Scientist: The target is an HPt domain-containing protein from Leptolyngbyaceae, a small helical protein. What chemical problem does this site pose?

Colleague: It is mixed. Leu20, Phe27, Leu31, Ile34, Phe35 and Leu65 offer a greasy surface, while Asp24, Asp26, Glu30 and Asp38 put negative charge around it. A binder has to cover the grease and answer the acids. Everything here, structures and outcomes alike, is computed by a prediction model, and no experiment has tested it.

Scientist: These are the two chains we start from, the binder being a 70-residue minibinder.

Target sequence: MLKSHVPTSSDFDWRQLNQLAGEDPDFATELLTIFLADADASLSRIEDAIAAQNSQSIADIAHSLRGASANVGAKALAAVACQLEQAASQDRLSGALKLLQQLHLHCQNVHRQLKLRLSNRL

Starting binder: MSKSLKEELKEALEIVKKTPDPKLAAAIVIALIFKLGGIDPSSPDAEEIEEIAAEIMEVVIKQRKEAKKQ

Folding the sequences together gives this model.
């Protein structure tokens, strides 16, 4: 019903991340690096929870990932995590693997942007 | 599991003030935003938890900025 309020940006909000980092570009890079490692671990946990058909675990992990993604400026990742959380809360897992694939694609995109940022700074 | 998030964050705040470790600042901030992302905003402690977390983040970010200047 409120799908129009979900962030639709395909890009990472670098301004939000820089504000979190106190305008320190090295700190912003560290923050994003650690966020991506934790996000990748969350996606692995979501995959295991889907295989176990554990809707509560999927919803809990997706909820935390959604909030963390929003805080660092990962808008697209937060939007897909929100969709997965909603589906899992309703015990509707038939599309969960496709949403997980979307989460992987958005994480890969952010990994690529981080890699380019690190290359440009060196 | 049995320890409240509020109590955990109060302990963390004392630790970061007493034992600064600027190398851990980014890890601490990310751990906090994952924990905050998981709280129920209608919880009676939610506002206090957010305030303690914000204070921890301010402390560790300041410590990192000071270490970088040296």
């Amino acid at each position: 019903m409120l799908k129009s309020h979900v962030p639709t940006s395909s890009d990472f909000d670098w301004r939000q991340l820089n504000q979190l980092a106190g305008e320190d570009p090295d700190f912003a890079t560290e923050l994003l690096t650690i966020f991506l490692a934790d996000a990748d671990a969350s996606l692995s946990r979501i995959e295991d929870a889907i295989a176990a058909q554990n809707s509560q675990s999927i919803a809990d992990i997706a909820h935390s990932l959604r909030g963390a993604s929003a805080n660092v400026g990962a808008k697209a990742l937060a939007a897909v995590a929100c969709q997965l959380e909603q589906a899992a809360s309703q015990d509707r897992l038939s599309g969960a693997l496709k949403l997980l694939q979307q989460l992987h694609l958005h994480c890969q995109n952010v990994h690529r942007q981080l890699k380019l940022r690190l290359s440009n700074r060196l | 599991m049995s320890k409240s998030l509020k109590e955990e964050l109060k302990e963390a705040l004392e630790i970061v003030k007493k034992t600064p470790d600027p190398k851990l600042a980014a890890a601490i901030v990310i751990a906090l935003i994952f924990k905050l992302g998981g709280i129920d905003p209608s919880s009676p402690d939610a506002e206090e938890i957010e305030e303690i977390a914000a204070e921890i983040m301010e402390v560790v970010i300041k410590q990192r900025k000071e270490a970088k200047k040296q």

Colleague: In the starting model, the binder's helix 2 lies on the greasy part, and its helix 3 brings Arg64, Lys65 and Lys68 towards the acids.

Scientist: The first trial is Ile33Tyr/Ile39Leu. In predicted binding, is it an improvement or a regression over the working design?

Colleague: Ile33, on helix 2, packs against target Ala68 and Asn71, while Ile39, in the loop after it, only grazes His63. The prediction is a regression, a plain one, so the working design stays. Tyr33 keeps both neighbours and adds Leu20, but Leu39 finds no steady partner, and Ala25 and Ala26 lose their hold on Phe27. The larger Tyr may push the helix off its best fit.

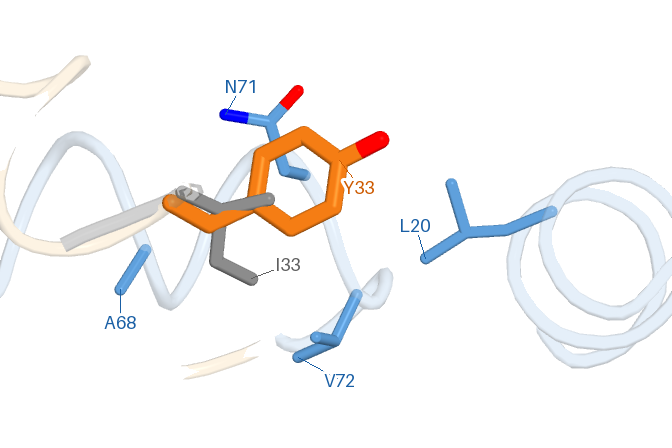
Close-up of Ile33Tyr, with the old side chain gray, the new one orange, and target residues Leu20, Ala68, Asn71 and Val72 blue. Only one of the repeated predictions is pictured each time, with dashes for its possible hydrogen bonds; the description keeps to bonds found in a majority of the models.

Scientist: Next, Ala25Pro/Ile61Leu. Is it predicted to strengthen or weaken binding?

Colleague: Ala25 on helix 2 and Ile61 on helix 3 both pack on target Phe27. The pair is predicted to weaken binding, clearly though not drastically, and is dropped. Pro25 still meets Phe27, and Leu61 even adds Ala21 and Gly22. The one listed loss is Lys68's salt bridge with Asp26. Proline fits poorly inside a helix, which may be part of the cost.

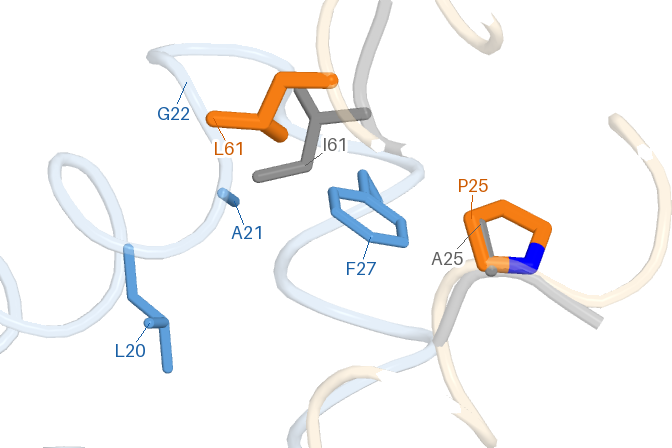
Close-up of Ala25Pro and Ile61Leu beside target residues Leu20, Ala21, Gly22 and Phe27.

Scientist: Any binding benefit from Phe34Asn/Arg64Ser/Lys68Arg?

Colleague: Phe34 sits deep in the contact, packing on Phe35, Asp38, Leu65 and Ala68, with a backbone hydrogen bond to Ser64. Arg64 makes salt bridges with Asp24 and Glu30, and Lys68 with Asp24 and Asp26. No benefit is predicted; the triple is a heavy liability, and the working design is unchanged. Asn34 hydrogen-bonds to Asp38 but gives up the greasy packing, and Ser64 swaps its salt bridges for one hydrogen bond to Asp24. Arg68 keeps Lys68's contacts, so the loss more likely comes from the other two, where a small polar side chain replaces a large one.

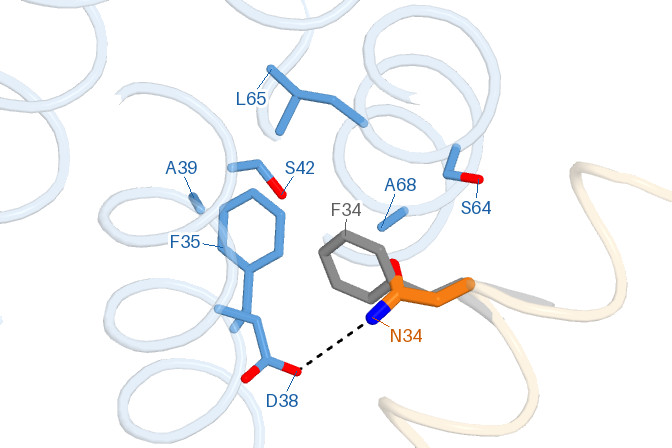
Close-up of Phe34Asn with target residues Phe35, Asp38, Ala39, Ser42, Ser64, Leu65 and Ala68.

Scientist: True or false: Ile30Val/Phe34Tyr/Gly37Tyr would outperform the working design.

Colleague: Ile30 packs on Leu31, Ile34 and Phe35; Phe34 fills the spot just described; Gly37, near the end of helix 2, gives a backbone hydrogen bond to His63. False: the triple is predicted to fall far short, and it goes no further. The model can't place this variant with confidence, so there are no new contacts to read. One suspect is Gly37Tyr, which puts a bulky side chain where there was none.

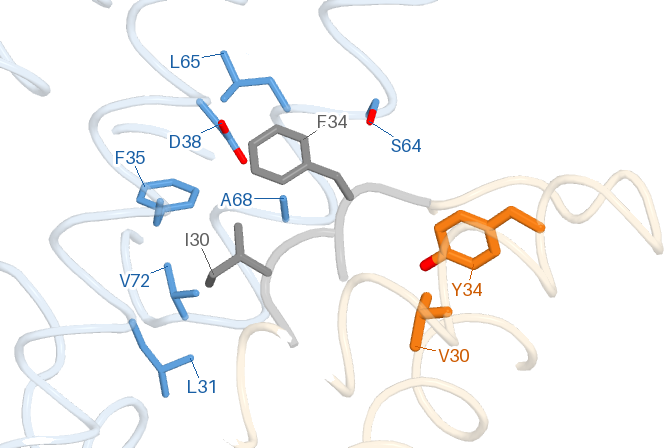
Close-up of Ile30Val and Phe34Tyr, the variant laid onto the earlier design's pose, with target residues Leu31, Phe35, Asp38, Ser64, Leu65, Ala68 and Val72.

Scientist: Is Ala26Phe/Ile30Val worth pursuing for binding?

Colleague: Ala26 nestles against Phe27, Glu30 and Leu31, one turn before Ile30. Not on this prediction: binding comes out much worse, and both residues revert. Phe26 reaches Phe27, Glu30 and Ile34 but misses Leu31, and Val30 keeps only Ile34. Around them, Ala25 loses Phe27, Val29 loses Leu20 and Ile33 loses Asn71. Phe is probably too big for the space Ala26 occupies.

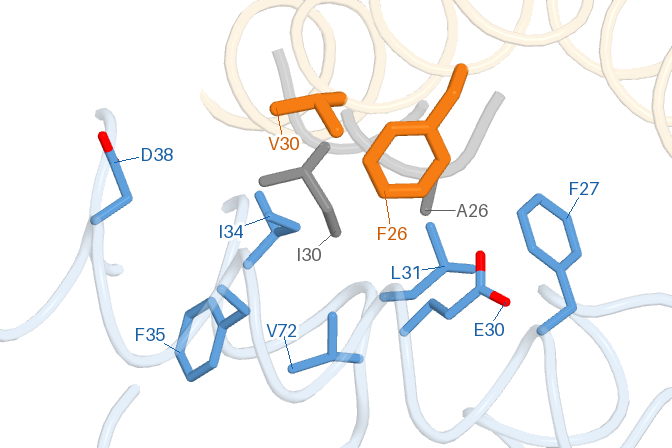
Close-up of Ala26Phe and Ile30Val with target residues Phe27, Glu30, Leu31, Ile34, Phe35, Asp38 and Val72.

Scientist: Rate Val29Pro/Ile30Leu/Ile33Val as positive, negative or null for affinity.

Colleague: These three line the same face of helix 2: Val29 on Leu20 and Leu31, Ile30 on Leu31, Ile34 and Phe35, Ile33 on Ala68 and Asn71. Negative, most likely, and strongly so; the working design holds. Pro29 has no steady contact, Leu30 misses Phe35, and Val33 barely reaches Asn71. Proline in mid-helix probably disturbs the whole face, though the trial can't separate the three.

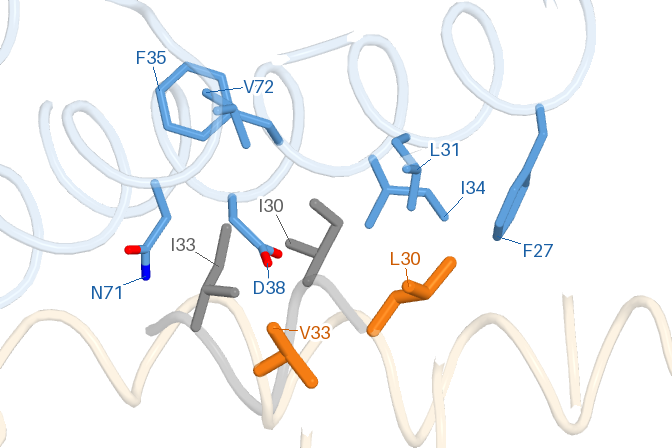
Close-up of Ile30Leu and Ile33Val with target residues Phe27, Leu31, Ile34, Phe35, Asp38, Asn71 and Val72.

Scientist: Now Ala25Pro/Phe34Arg/Lys68Arg. An improvement or a regression, as predicted?

Colleague: The old residues are Ala25 on Phe27, Phe34 in its greasy spot, and Lys68 paired with Asp24 and Asp26. A severe regression is predicted, and none of the three is kept. No reliable placement comes out, so the new contacts are unknown. Arg34 would bring charge to a place where Phe34 met Phe35 and Leu65, a likely part of the trouble.

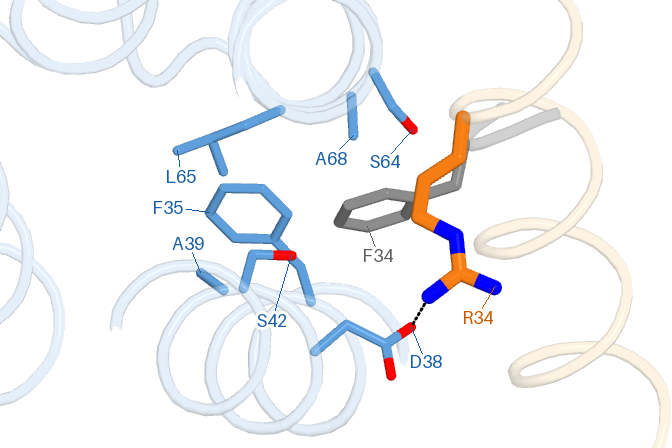
Close-up of Phe34Arg with target residues Phe35, Asp38, Ala39, Ser42, Ser64, Leu65 and Ala68.

Scientist: Does the prediction have Ala26Val/Gly37Ser/Arg64Met strengthening or weakening binding?

Colleague: Ala26 packs on Phe27, Glu30 and Leu31, Gly37 holds His63 through its backbone, and Arg64 pairs with Asp24 and Glu30. Weakening, by a wide margin, so the working design stands. The model again settles on no clear pose. Met64 carries no charge and can't replace those salt bridges, which may explain some of the drop.

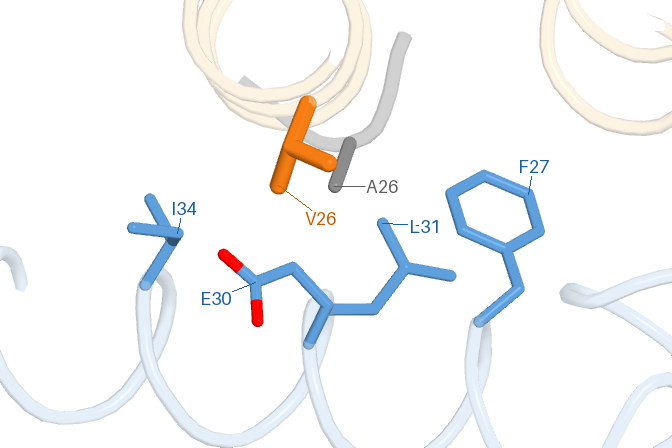
Close-up of Ala26Val with target residues Phe27, Glu30, Leu31 and Ile34.

Scientist: Glu8Gln/Ala54Pro/Lys65Arg mostly avoids the interface. Any predicted benefit?

Colleague: Glu8 and Ala54 have no steady target contact; Lys65 packs on Gly22. None, and the predicted harm is large, so all three are set aside. Arg65 loses Gly22, and helix 2 suffers too: Ala25 and Ala26 lose Phe27, and Val29 loses Leu20. Pro54 falls within helix 3, so it may be disturbing the binder's own fold.

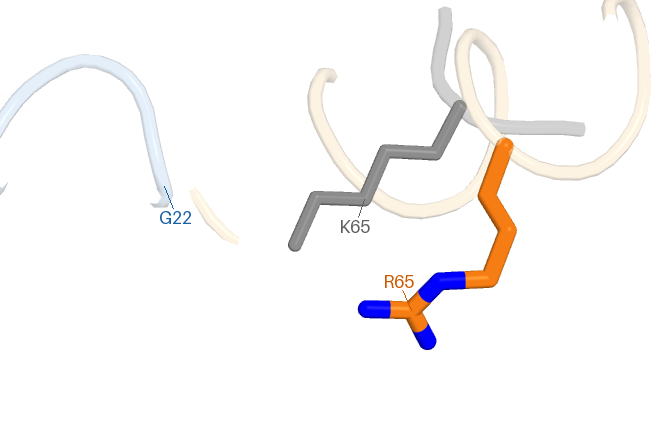
Close-up of Lys65Arg with target residue Gly22.

Scientist: True or false: Ile33His/Lys68Ala would beat the working design.

Colleague: Ile33 packs on Ala68 and Asn71, and Lys68 bridges Asp24 and Asp26. False; it is predicted to do far worse, and the original pair remains. His33 gains a hydrogen bond to Asn71 and touches Leu20, but loses Ala68. Ala68 on the binder reaches nothing. Removing a positive charge that faces two acids is a likely cost.

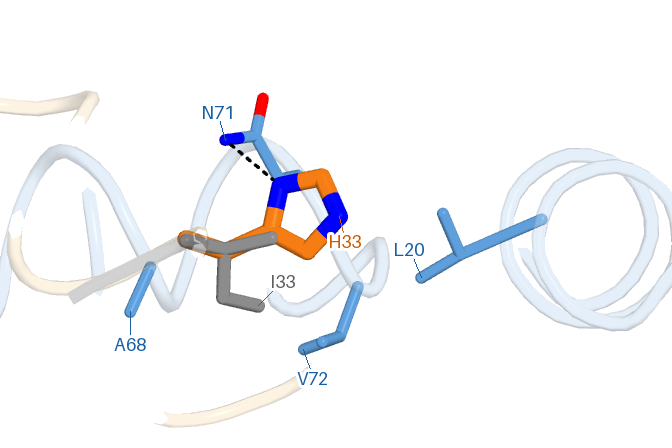
Close-up of Ile33His with target residues Leu20, Ala68, Asn71 and Val72.

Scientist: Is Ala26Glu/Val29Ile/Pro41Ala worth pursuing?

Colleague: Ala26 sits by Phe27, Glu30 and Leu31, Val29 by Leu20 and Leu31, and Pro41, in the loop, by nothing on the target. It isn't, going by the prediction: binding is much worse, and the working design carries on. No confident placement emerges. Glu26 would set a negative charge beside the target's Glu30, and like charges repel.

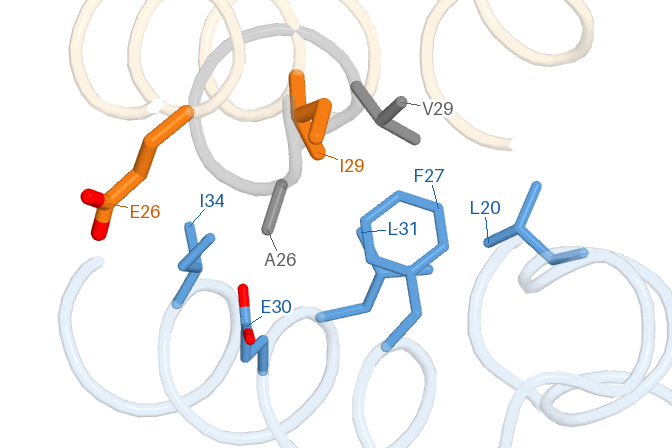
Close-up of Ala26Glu and Val29Ile with target residues Leu20, Phe27, Glu30, Leu31 and Ile34.

Scientist: How would you rate Ala26Val/Lys65Met/Lys68Arg for affinity: positive, negative or null?

Colleague: Ala26 has its usual three neighbours, Lys65 packs on Gly22, and Lys68 pairs with Asp24 and Asp26. Negative, most likely, and by a lot; nothing changes in the working design. Val26 touches Phe27, Glu30 and Ile34, Met65 touches nothing steadily, and Arg68 only skims Asp24. Phe34's backbone bond to Ser64 goes as well. The lost salt bridges probably matter, but the trial doesn't isolate them.

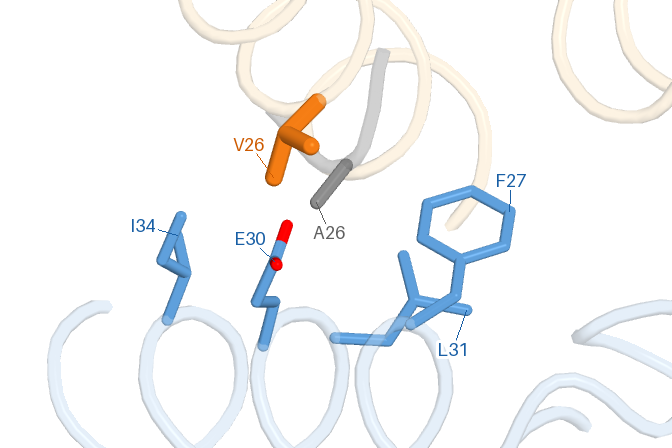
Close-up of Ala26Val with target residues Phe27, Glu30, Leu31 and Ile34.

Scientist: Gly37Val/Lys65Ser: improvement or regression?

Colleague: Gly37 offers its backbone to His63, and Lys65 rests on Gly22. A regression, and a large one by prediction, so both stay as they were. There is no dependable pose to inspect. Any side chain at 37 may be hard to fit, since Tyr, Ser and Val have all appeared in failing combinations.

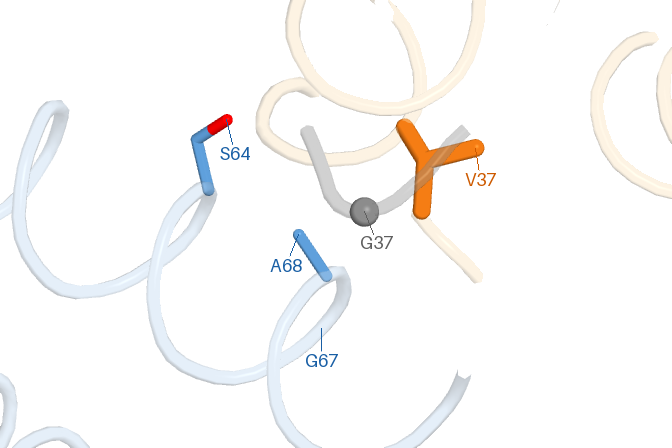
Close-up of Gly37Val, the variant laid onto the earlier design's pose, with target residues Ser64, Gly67 and Ala68.

Scientist: Would Ala26Glu/Val29Ile/Gly38Ala be predicted to strengthen or weaken binding?

Colleague: Ala26 and Val29 pack as before, and Gly38, at the end of helix 2, lightly brushes His63 and Ser64. It is predicted to weaken binding severely, and the working design is kept. The pose is again uncertain. Glu26 facing Glu30 remains the simplest suspicion, and Gly38Ala can't be judged separately.

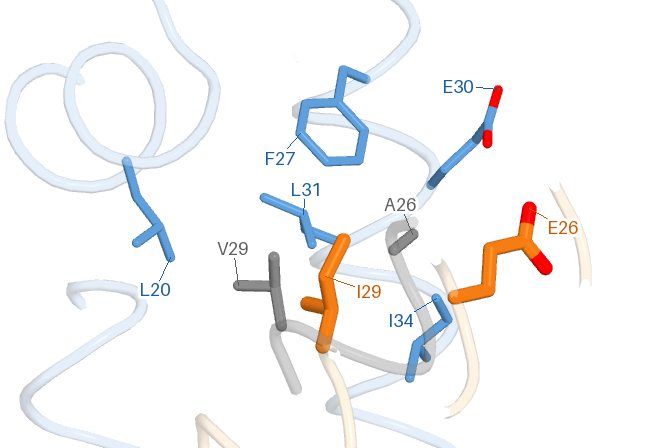
Close-up of Ala26Glu and Val29Ile with target residues Leu20, Phe27, Glu30, Leu31 and Ile34.

Scientist: Any binding benefit from Ile30Val/Ile39Met?

Colleague: Ile30 packs on Leu31, Ile34 and Phe35, and Ile39 grazes His63. No benefit and no harm: predicted binding is about the same, so the working design isn't replaced. Val30 keeps all three contacts, and Met39 still skims His63. Val is only slightly smaller than Ile and just as greasy, which probably explains the tie.

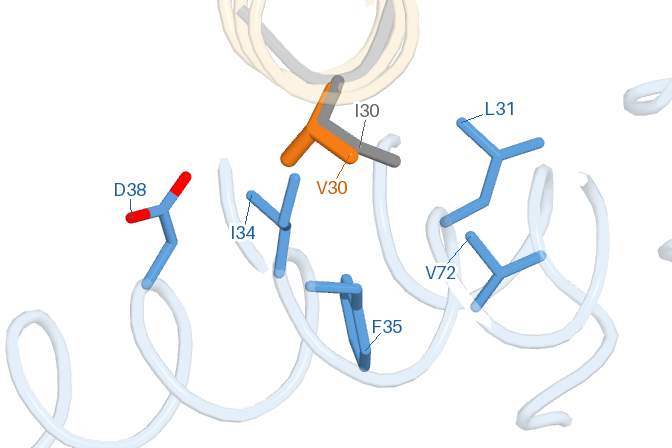
Close-up of Ile30Val with target residues Leu31, Ile34, Phe35, Asp38 and Val72.

Scientist: True or false: Phe34Trp/Met57Ile would outperform the working design.

Colleague: Phe34 packs on Phe35, Asp38, Leu65 and Ala68; Met57, on helix 3, has no steady contact. True: it is predicted to bind better, and it becomes the working design. Trp34 keeps that packing, adds Ala39 and Ser64, and hydrogen-bonds to Asp38, though the backbone bond to Ser64 is gone. Ile57 barely touches Leu20. A larger aromatic that also has a polar group seems to suit this spot, but Met57Ile came along with it.

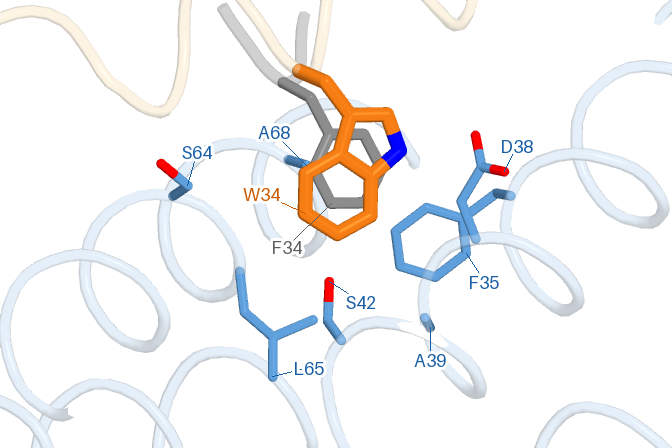
Close-up of Phe34Trp with target residues Phe35, Asp38, Ala39, Ser42, Ser64, Leu65 and Ala68.

Scientist: On that new background, is Ile39Met/Asp40Arg/Ser43Asn worth pursuing?

Colleague: Ile39 now makes a backbone hydrogen bond to His63, while Asp40 and Ser43, in the same loop, touch nothing steadily. Yes, it is predicted to bind better, and all three are carried forward. Met39 keeps the backbone bond and Asn43 stays clear of the target. Arg40 forms salt bridges with Asp60 and Glu85 and packs on His63. Trading a negative charge for a positive one near two acids is the likeliest reason.

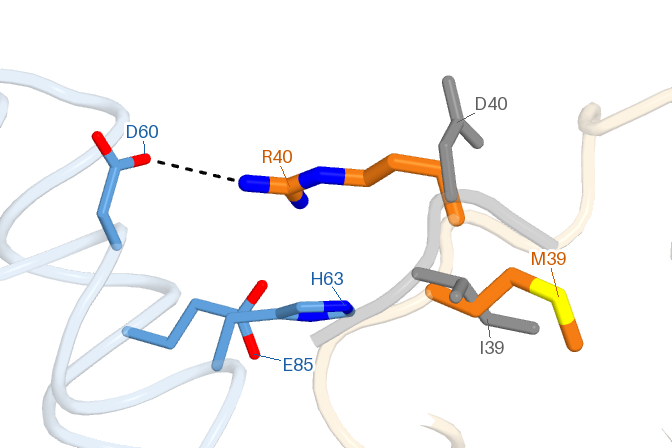
Close-up of Ile39Met and Asp40Arg with target residues Asp60, His63 and Glu85.

Scientist: Rate Ala26Val/Val29Tyr/Gly38Asn for affinity.

Colleague: Ala26 now packs on Phe27 and Glu30, Val29 on Leu20, Phe27 and Leu31, and Gly38 gives a backbone hydrogen bond to His63. Negative, most likely, and strongly; the working design stays. Yet Tyr29 keeps Val29's packing and adds a hydrogen bond to Leu20's backbone, and Asn38 adds one to Ser64. Ala25 loses Phe27, and Met39 loses its backbone bond to His63. Those contacts don't fully explain so large a drop.

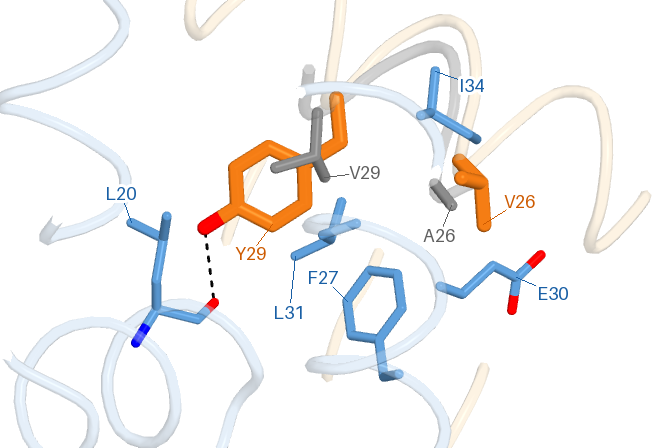
Close-up of Ala26Val and Val29Tyr with target residues Leu20, Phe27, Glu30, Leu31 and Ile34.

Scientist: So which design comes out on top?

Colleague: The one carrying Phe34Trp/Met57Ile and Ile39Met/Asp40Arg/Ser43Asn, predicted to bind better than the start.

Best design: MSKSLKEELKEALEIVKKTPDPKLAAAIVIALIWKLGGMRPSNPDAEEIEEIAAEIIEVVIKQRKEAKKQ

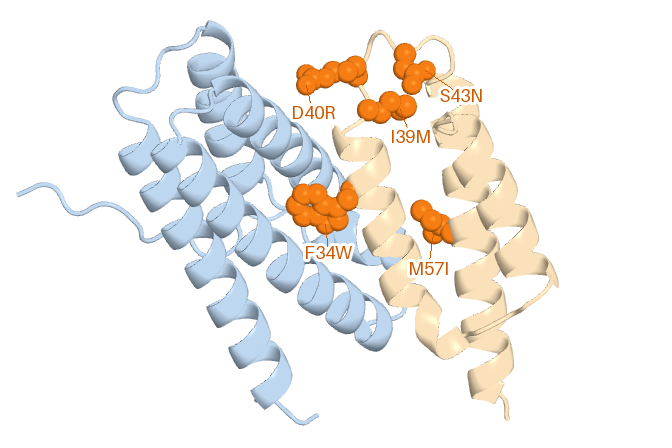
The whole final complex, target pale blue and binder pale orange, with the side chains that differ from the start shown as orange spheres.

Scientist: What does this target want from a binder, then?

Colleague: The predictions favor a large aromatic at 34, against Phe35, Leu65 and Ala68. Trp is in the better design, while Asn, Arg and Tyr appear only in worse ones, always with company. Around it, they favor keeping Ala26, Val29 and Ile33, since every combination that changed one of them lost. At 30, Val looks tolerable in place of Ile.

Scientist: And the charges?

Colleague: Positive side chains facing the acids: Arg64 towards Asp24 and Glu30, Lys68 towards Asp24, and Arg40 towards Asp60 and Glu85. Arg at 68 isn't clearly at fault, because it always came with other substitutions.

Scientist: What is best avoided?

Colleague: Proline within the helices, negative charge at 26 beside Glu30, and side chains at Gly37. Gly38 is also safer left alone, on thinner evidence. Most of these substitutions were tried in groups, so the blame at any single position is provisional. A new contact is no guarantee either: several losing variants gained some.